# Fitting a minibinder around a methionine

Let's begin with a methionine. It sits near the end of our target sequence, from a permease prefix domain 1-containing protein of *Brevibacillus parabrevis*, and leucines of an 89-residue minibinder rest against it.

Here is the target: MSQPDKIARYIDEVCKQIASKEIHPAIRLELEGHFAEKIADYRDAGHTKEAVTAQAIAEMGDPVSNR

And here is the starting binder: MSEMERLLKEIIASDDSEEIIRLHYELSEKIEEKYGGIDSSDSDALRELETVVNLMTGLVKNNPDKMERDIRLFKVLAEAALLALKEIE

Predicted starting complex, target first:
């Protein structure tokens, strides 16, 4: 699975946890921007796109298993 | 209006990342006081609030020197938290 698809799946999972569907487009837009900026920062530091994507997702946390 | 609702509205209105971070820590303290660590076992709205606040905490803790780039994301999450809080009340 491509790294953009992994990010899209994560964002979909976040939106599933949020009942107000009207705010989903705003959440999606801002999360997409956040991940794009994090990826650019880590790529400038020399990390692979695969490692960067996994790290950025891990830093945000798992929306399904939060306790 | 509850203190948690007030804090969320202040976060949404602020353009100052240091103020937003301080308000977030105050919000987290008040949530802990009222809900005792946010147990979401039988409440969809409380689970949603916990999820969103945990995402906000992740931004503060893992990206503090770049929080200014995430102010808009933080505000959208604060709006989601406010909606969830209103469902609880």
């Amino acid at each position: 699975m491509s790294q953009p698809d992994k990010i899209a799946r994560y964002i979909d999972e976040v939106c599933k946890q949020i009942a107000s569907k009207e705010i989903h487009p705003a959440i999606r837009l801002e999360l997409e921007g956040h991940f794009a900026e994090k990826i650019a920062d880590y790529r400038d530091a020399g990390h692979t796109k695969e490692a960067v994507t996994a790290q950025a997702i891990a830093e945000m946390g798992d929306p399904v298993s939060n306790r | 209006m509850s203190e948690m609702e007030r804090l969320l509205k202040e976060i949404i209105a602020s353009d100052d990342s240091e103020e937003i971070i301080r308000l977030h820590y105050e919000l987290s303290e008040k949530i802990e006081e009222k809900y005792g660590g946010i147990d979401s076992s039988d409440s969809d709205a409380l689970r949603e609030l916990e999820t969103v606040v945990n995402l906000m905490t992740g931004l503060v803790k893992n990206n503090p020197d770049k929080m200014e780039r995430d102010i808009r994301l933080f505000k959208v999450l604060a709006e989601a938290a406010l909606l969830a809080l209103k469902e609880i009340e």

Every structure and outcome here is computed, with verdicts coming from a predicted interface rather than an experiment.

That methionine is Met60. The binder's third helix runs past it and target Val14 and Ile18, while the fourth covers the target from Ile23 to Asp41. We compare each candidate with the working design, the best so far, and every change is on the binder.

## His24 to Phe, Glu50 to Leu

This pair is computed to be about neutral. Position 24, in helix 2, has no lasting target contact, and position 50, in helix 3, only grazes target Asn66 either way. We keep the starting design.

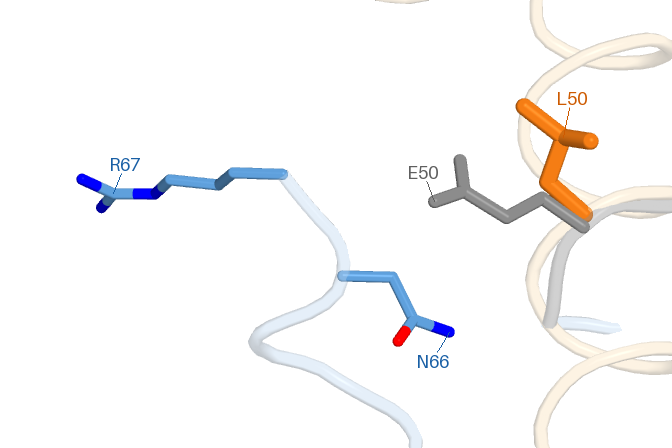
Glu50 to Leu near target Asn66 and Arg67, with the old side chain gray, the new one orange and target residues blue. The close-ups each come from a single predicted structure, whose polar contacts are dashed; the text follows the consensus of the predictions, so the two can differ.

## Arg72 to Leu, Val76 to Pro

These helix 4 changes are computed to be strongly unfavorable. The salt bridge from Arg72 to target Glu30 disappears, and where Val76 covers target Ile23, Ala26 and Ile27, proline reaches only Ile23. The binder shifts, taking its Leu55 off target Val14 and Met60. Proline may distort the helix, though it isn't tested alone.

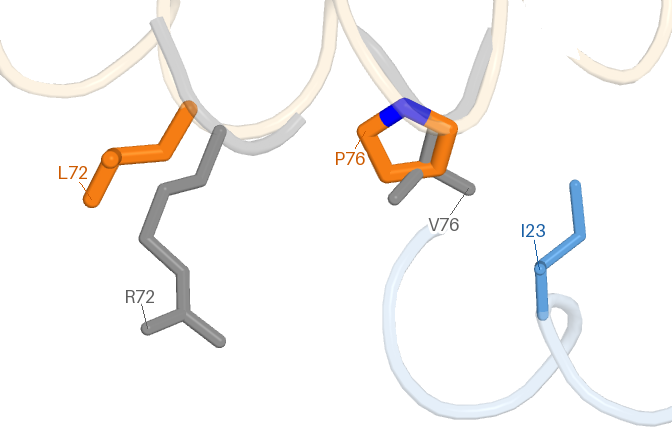
Val76 to Pro and Arg72 to Leu with target Ile23, the old binder superimposed on the new pose.

## Asn62 to Tyr

The computed effect is negligible. At the end of helix 3, tyrosine gives up asparagine's hydrogen bond to the backbone of target Glu59 but still leans on that residue, so the bond seems dispensable.

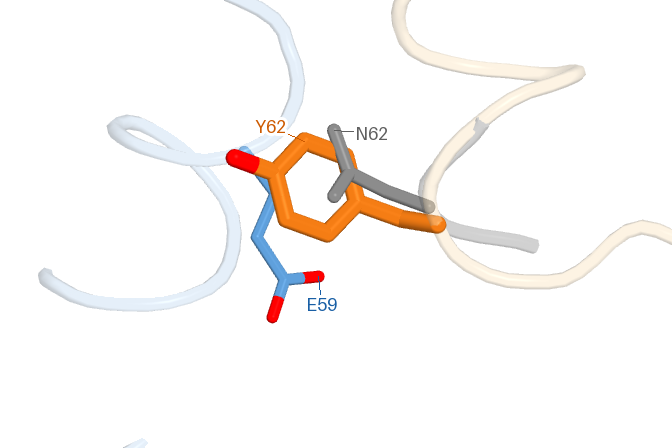
Asn62 to Tyr beside target Glu59.

## Gly58 to Asn

This change is computed to be favorable. Glycine, in helix 3, hardly reaches target Glu59, whereas asparagine lies against target Met60 and hydrogen-bonds to its backbone. The amide probably helps by filling unused space with a polar partner. Asn58 enters the working design.

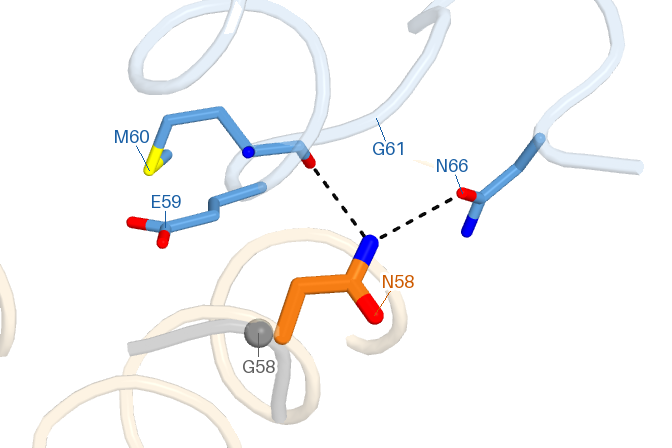
Gly58 to Asn among target Glu59, Met60, Gly61 and Asn66.

## Glu48 to Asn, Leu73 to Val

Together, these are computed to be unfavorable. Position 48, in helix 3, trades target Ile18 and the Ala19 backbone for Gln17. In helix 4, valine keeps target Glu30 but loses Leu31 and His34. Either shorter side chain could be responsible.

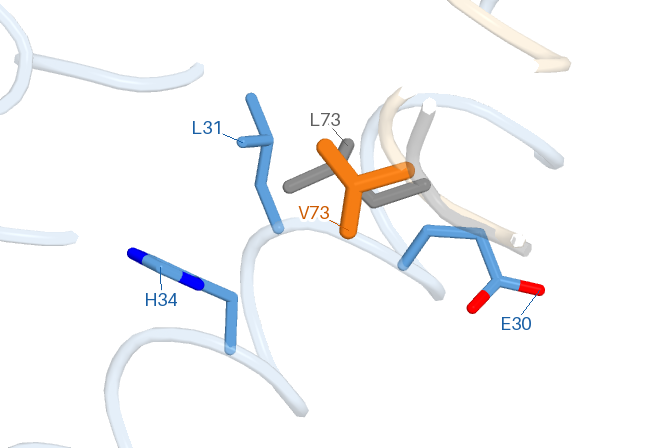
Leu73 to Val opposite target Glu30, Leu31 and His34.

## Asp70 to Ser, Leu73 to Arg

The computed result is unfavorable. Arginine forms salt bridges with target Glu30 and Glu37 but leaves Leu31, and serine drops aspartate's hydrogen bond to target His34. The new charge pairs apparently fail to repay what is lost.

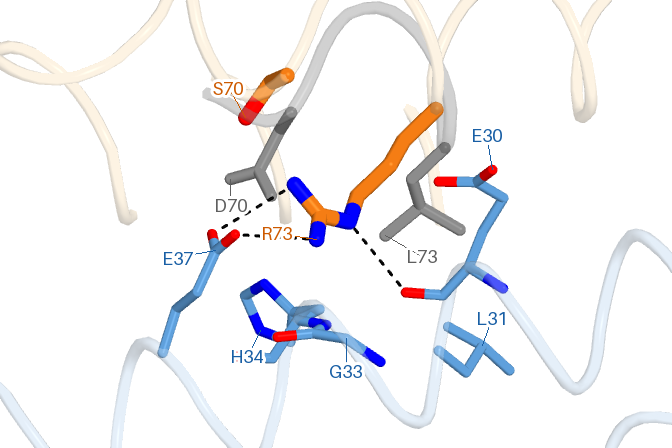
Leu73 to Arg and Asp70 to Ser with target Glu30, Leu31, His34 and Glu37.

## Glu48 to Met, Val76 to Asn

Here the computation finds little difference. Methionine lies along target Ile18, Ala19 and Ser20 without glutamate's backbone hydrogen bond, and asparagine loosens valine's hydrophobic contacts. New packing elsewhere, including binder Leu83 against target Ile23, may compensate.

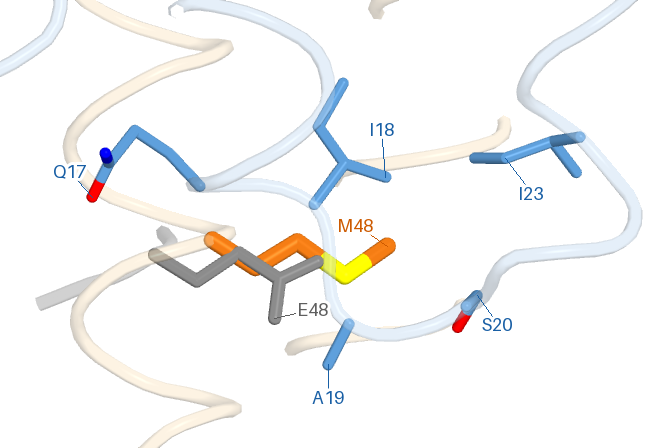
Glu48 to Met alongside target Ile18, Ala19 and Ser20.

## Asn63 to Asp, Leu73 to Met

This candidate is computed to be unfavorable. Loop position 63 turns its hydrogen bond with target Lys38 into a salt bridge, and methionine keeps leucine's partners, so the contacts don't explain the decline.

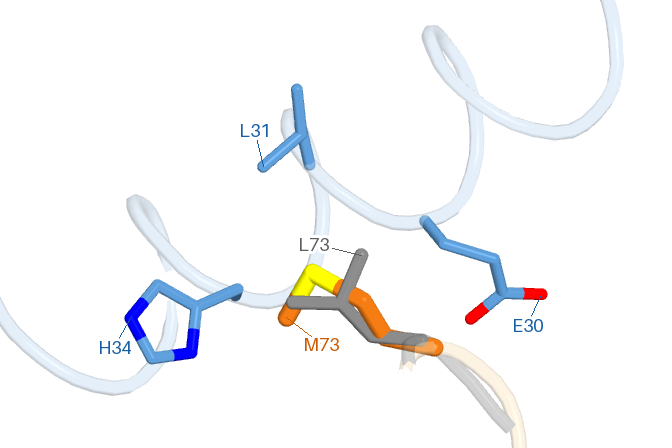
Leu73 to Met against target Glu30, Leu31 and His34.

## Asn62 to Arg, Arg72 to Asn

The exchange is computed to be roughly neutral. Arg62 stays against target Glu59 without the backbone hydrogen bond, and Asn72 gives up the salt bridge to target Glu30. Neither interaction looks essential.

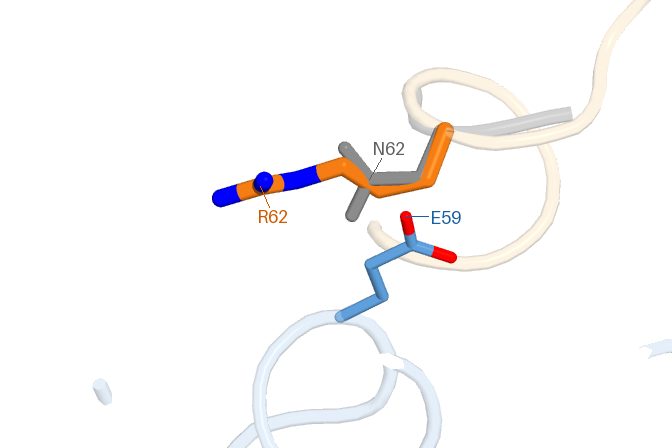
Asn62 to Arg next to target Glu59.

## Val52 to Ala, Arg72 to Asn

In combination, these are computed to be favorable. Alanine, in helix 3, draws back from target Ile18, and asparagine again loses the bridge to target Glu30. Meanwhile, binder Glu48 gains hydrogen bonds to target Ser20, and binder Glu50 meets target Arg67. Perhaps a smaller residue 52 lets the helix settle differently. We carry both changes forward.

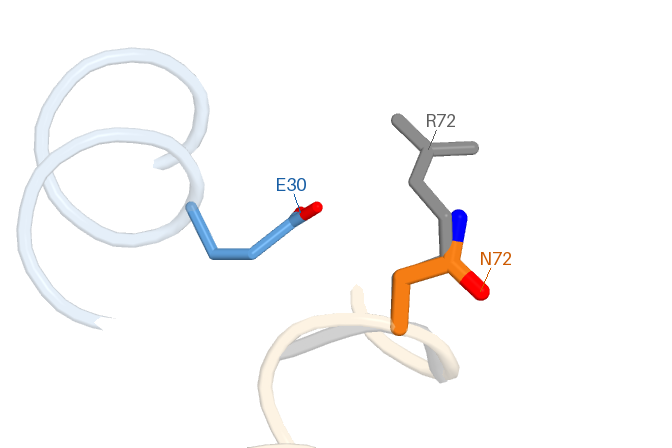
Arg72 to Asn near target Glu30.

## Glu48 to Ser, Thr51 to Val

We get an essentially unchanged prediction. Serine loses target Ile18 and Ser20 but hydrogen-bonds to the backbone of Gln17 and Ala19. Valine, shaped much like threonine, keeps target Gln17 and Ile18, which may explain the tolerance.

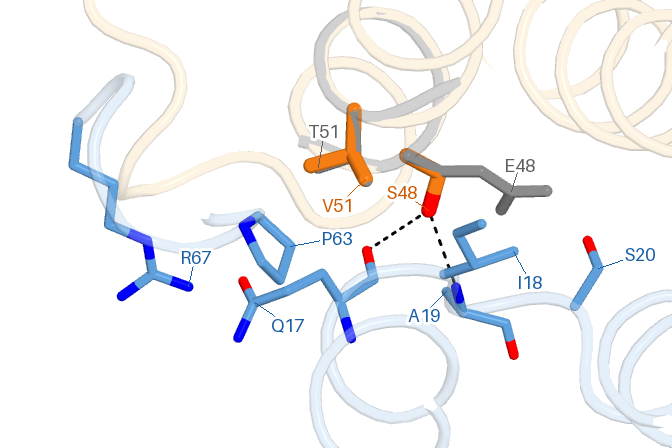
Glu48 to Ser and Thr51 to Val along target Gln17 through Ser20.

## Leu55 to Tyr, Asn72 to Leu

The computed effect is strongly unfavorable. Tyrosine keeps target Val14 and Met60 and extends to Asp62 and Pro63, while binder Glu48 loses its bonds to target Ser20. Position 72 still only brushes target Glu30, so crowding of helix 3 by the ring is the likelier cause.

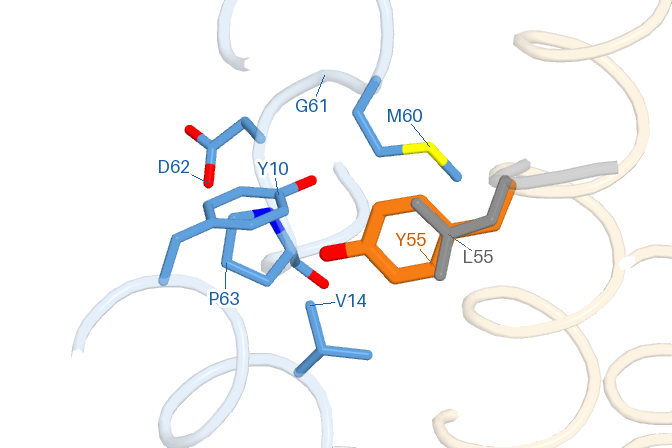
Leu55 to Tyr among target Val14, Met60, Asp62 and Pro63.

## Glu48 to Tyr, Leu55 to Trp

These aromatics are computed to be very unfavorable. Tryptophan spreads onto target Gln17, Ile18 and Pro63, while tyrosine loses glutamate's hydrogen bonds to target Ala19 and Ser20. Touching more of the target need not mean fitting it better, though either change could be at fault.

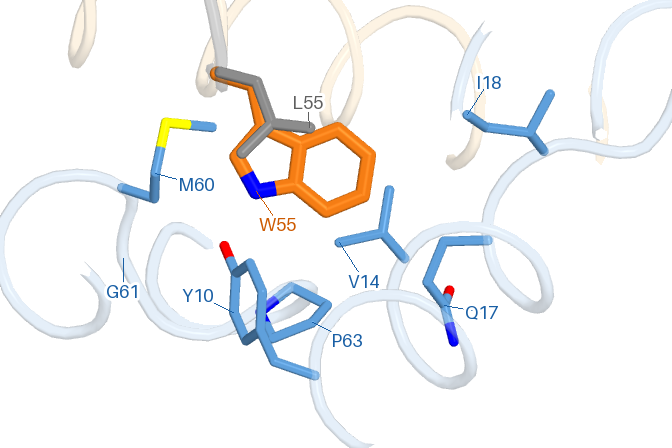
Leu55 to Trp with target Val14, Gln17, Ile18, Met60 and Pro63.

## Ser40 to Pro, Asn72 to Arg

This pair computes as about neutral. Loop position 40 loses a glancing contact with target Arg67, and arginine restores the bridge to target Glu30. Binder Glu50 also parts from target Arg67, with no evident net cost.

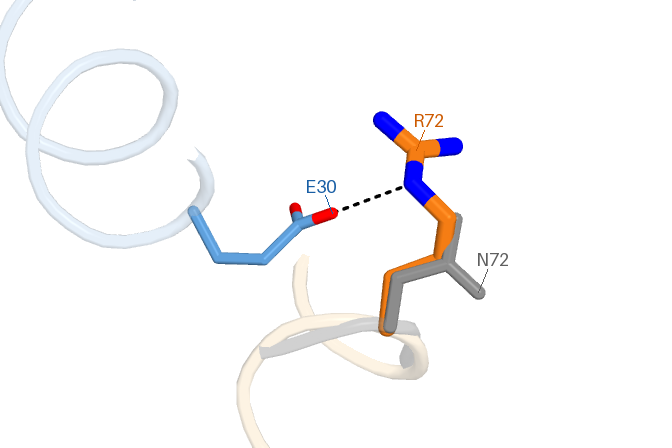
Asn72 to Arg facing target Glu30.

## Ala52 to His, Asn72 to Gln

The outcome is computed to be strongly unfavorable. Histidine presses on target Ile18 and glutamine on target Glu30, both only grazed before, while binder Glu48 loses its bonds to target Ser20. Since position 72 accepts the larger arginine, bulk at 52 is the more plausible problem.

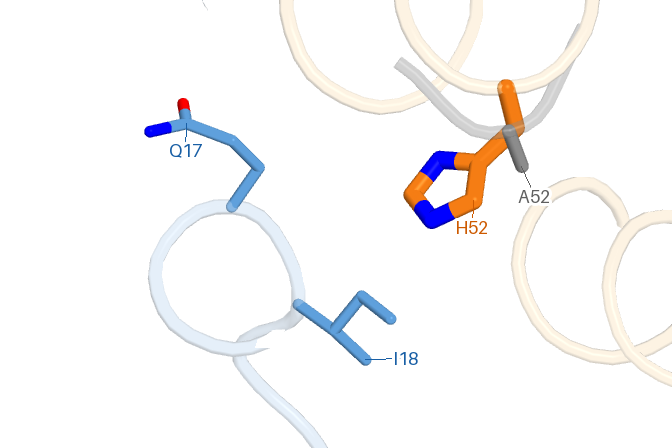
Ala52 to His beside target Gln17 and Ile18.

## Asn72 to Arg, Leu85 to Ile

By computation, this candidate is about level with the working design. Arginine rests against target Glu30 and pairs with its charge, while binder Glu50 loses its bridge to target Arg67. Position 85, in helix 4, stays off the interface.

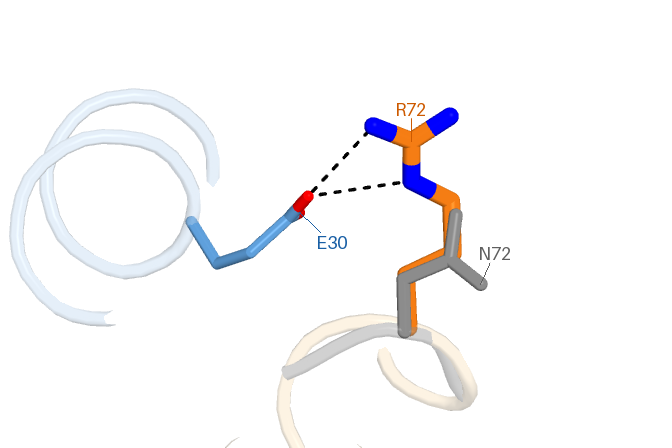
Asn72 to Arg with target Glu30.

## Glu18 to Asp, Asn72 to Arg

Little changes in the computed result. Binder position 18, in helix 2, has no stable target contact in either form. Arginine regains the bridge to target Glu30, again suggesting that this charge pair adds little.

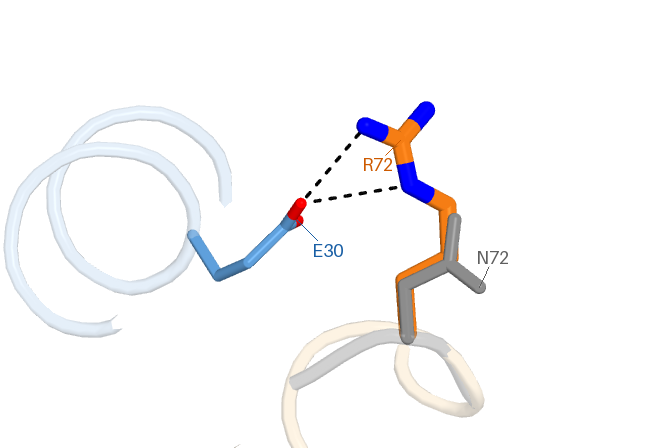
Asn72 to Arg across from target Glu30.

## Arg47 to Lys, Glu50 to Arg

These helix 3 changes are computed to be favorable, and we keep both. Lysine retreats from target Gln17, Arg50 abandons glutamate's salt bridge with target Arg67, and binder Asn54 loses a hydrogen bond to the backbone of target Asn66. Those losses offer no explanation for the gain.

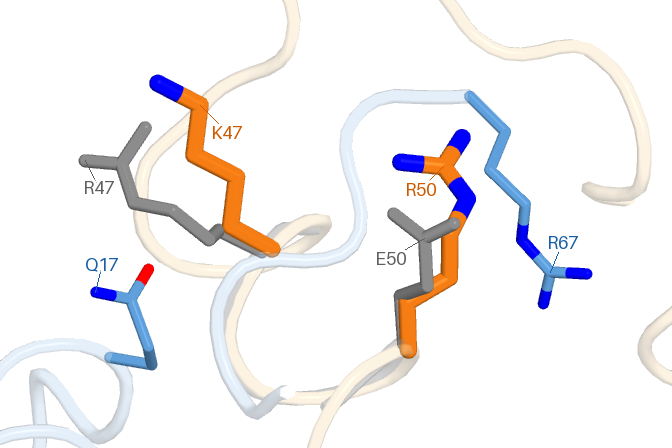
Glu50 to Arg and Arg47 to Lys with target Gln17 and Arg67.

## What this target asks of a binder

The best design overall carries Arg47 to Lys, Glu50 to Arg, Val52 to Ala, Gly58 to Asn and Arg72 to Asn. It is computed to be far more favorable than the start, with a confidently predicted interface.

Here is its sequence: MSEMERLLKEIIASDDSEEIIRLHYELSEKIEEKYGGIDSSDSDALKELRTAVNLMTNLVKNNPDKMERDINLFKVLAEAALLALKEIE

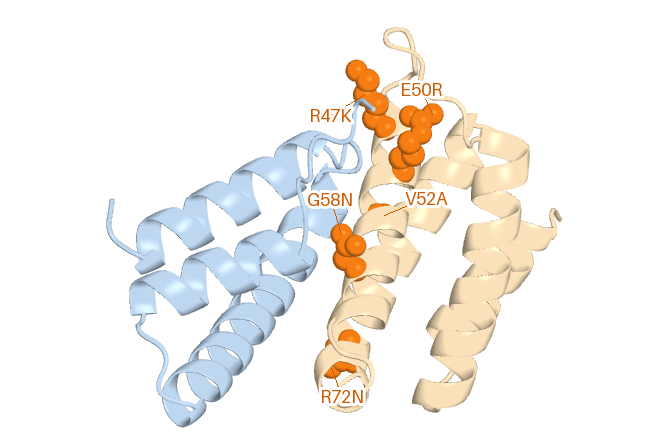
The final complex, with the target pale blue, the binder pale orange and side chains that differ from the start as orange spheres.

So what do the predictions favor? They favor aliphatic side chains of moderate size through the middle of the interface: binder Leu55 on target Val14 and Met60, Leu59 on target Met60, Leu73 on target Leu31 and His34, and Val76 on target Ile23 and Ile27. Beside these, they favor polar groups that reach the target's backbone. Asn58 at target Met60 is the only gain traced to a single change. Glu48 bonds similarly to target Ala19 and Ser20, though candidates with methionine or serine there hold level.

Binder Lys66 and Arg69 supply positive charge to the target's Glu37 and Asp41 patch, but no candidate tests them. Binder positions 62 and 72 appear permissive, and Lys47 with Arg50 is favored for unclear reasons.

The cautions all come from paired changes, so they remain inferences. The predictions favor keeping binder position 52 small, keeping leucine at 73, and avoiding aromatic rings at 55 and proline at 76.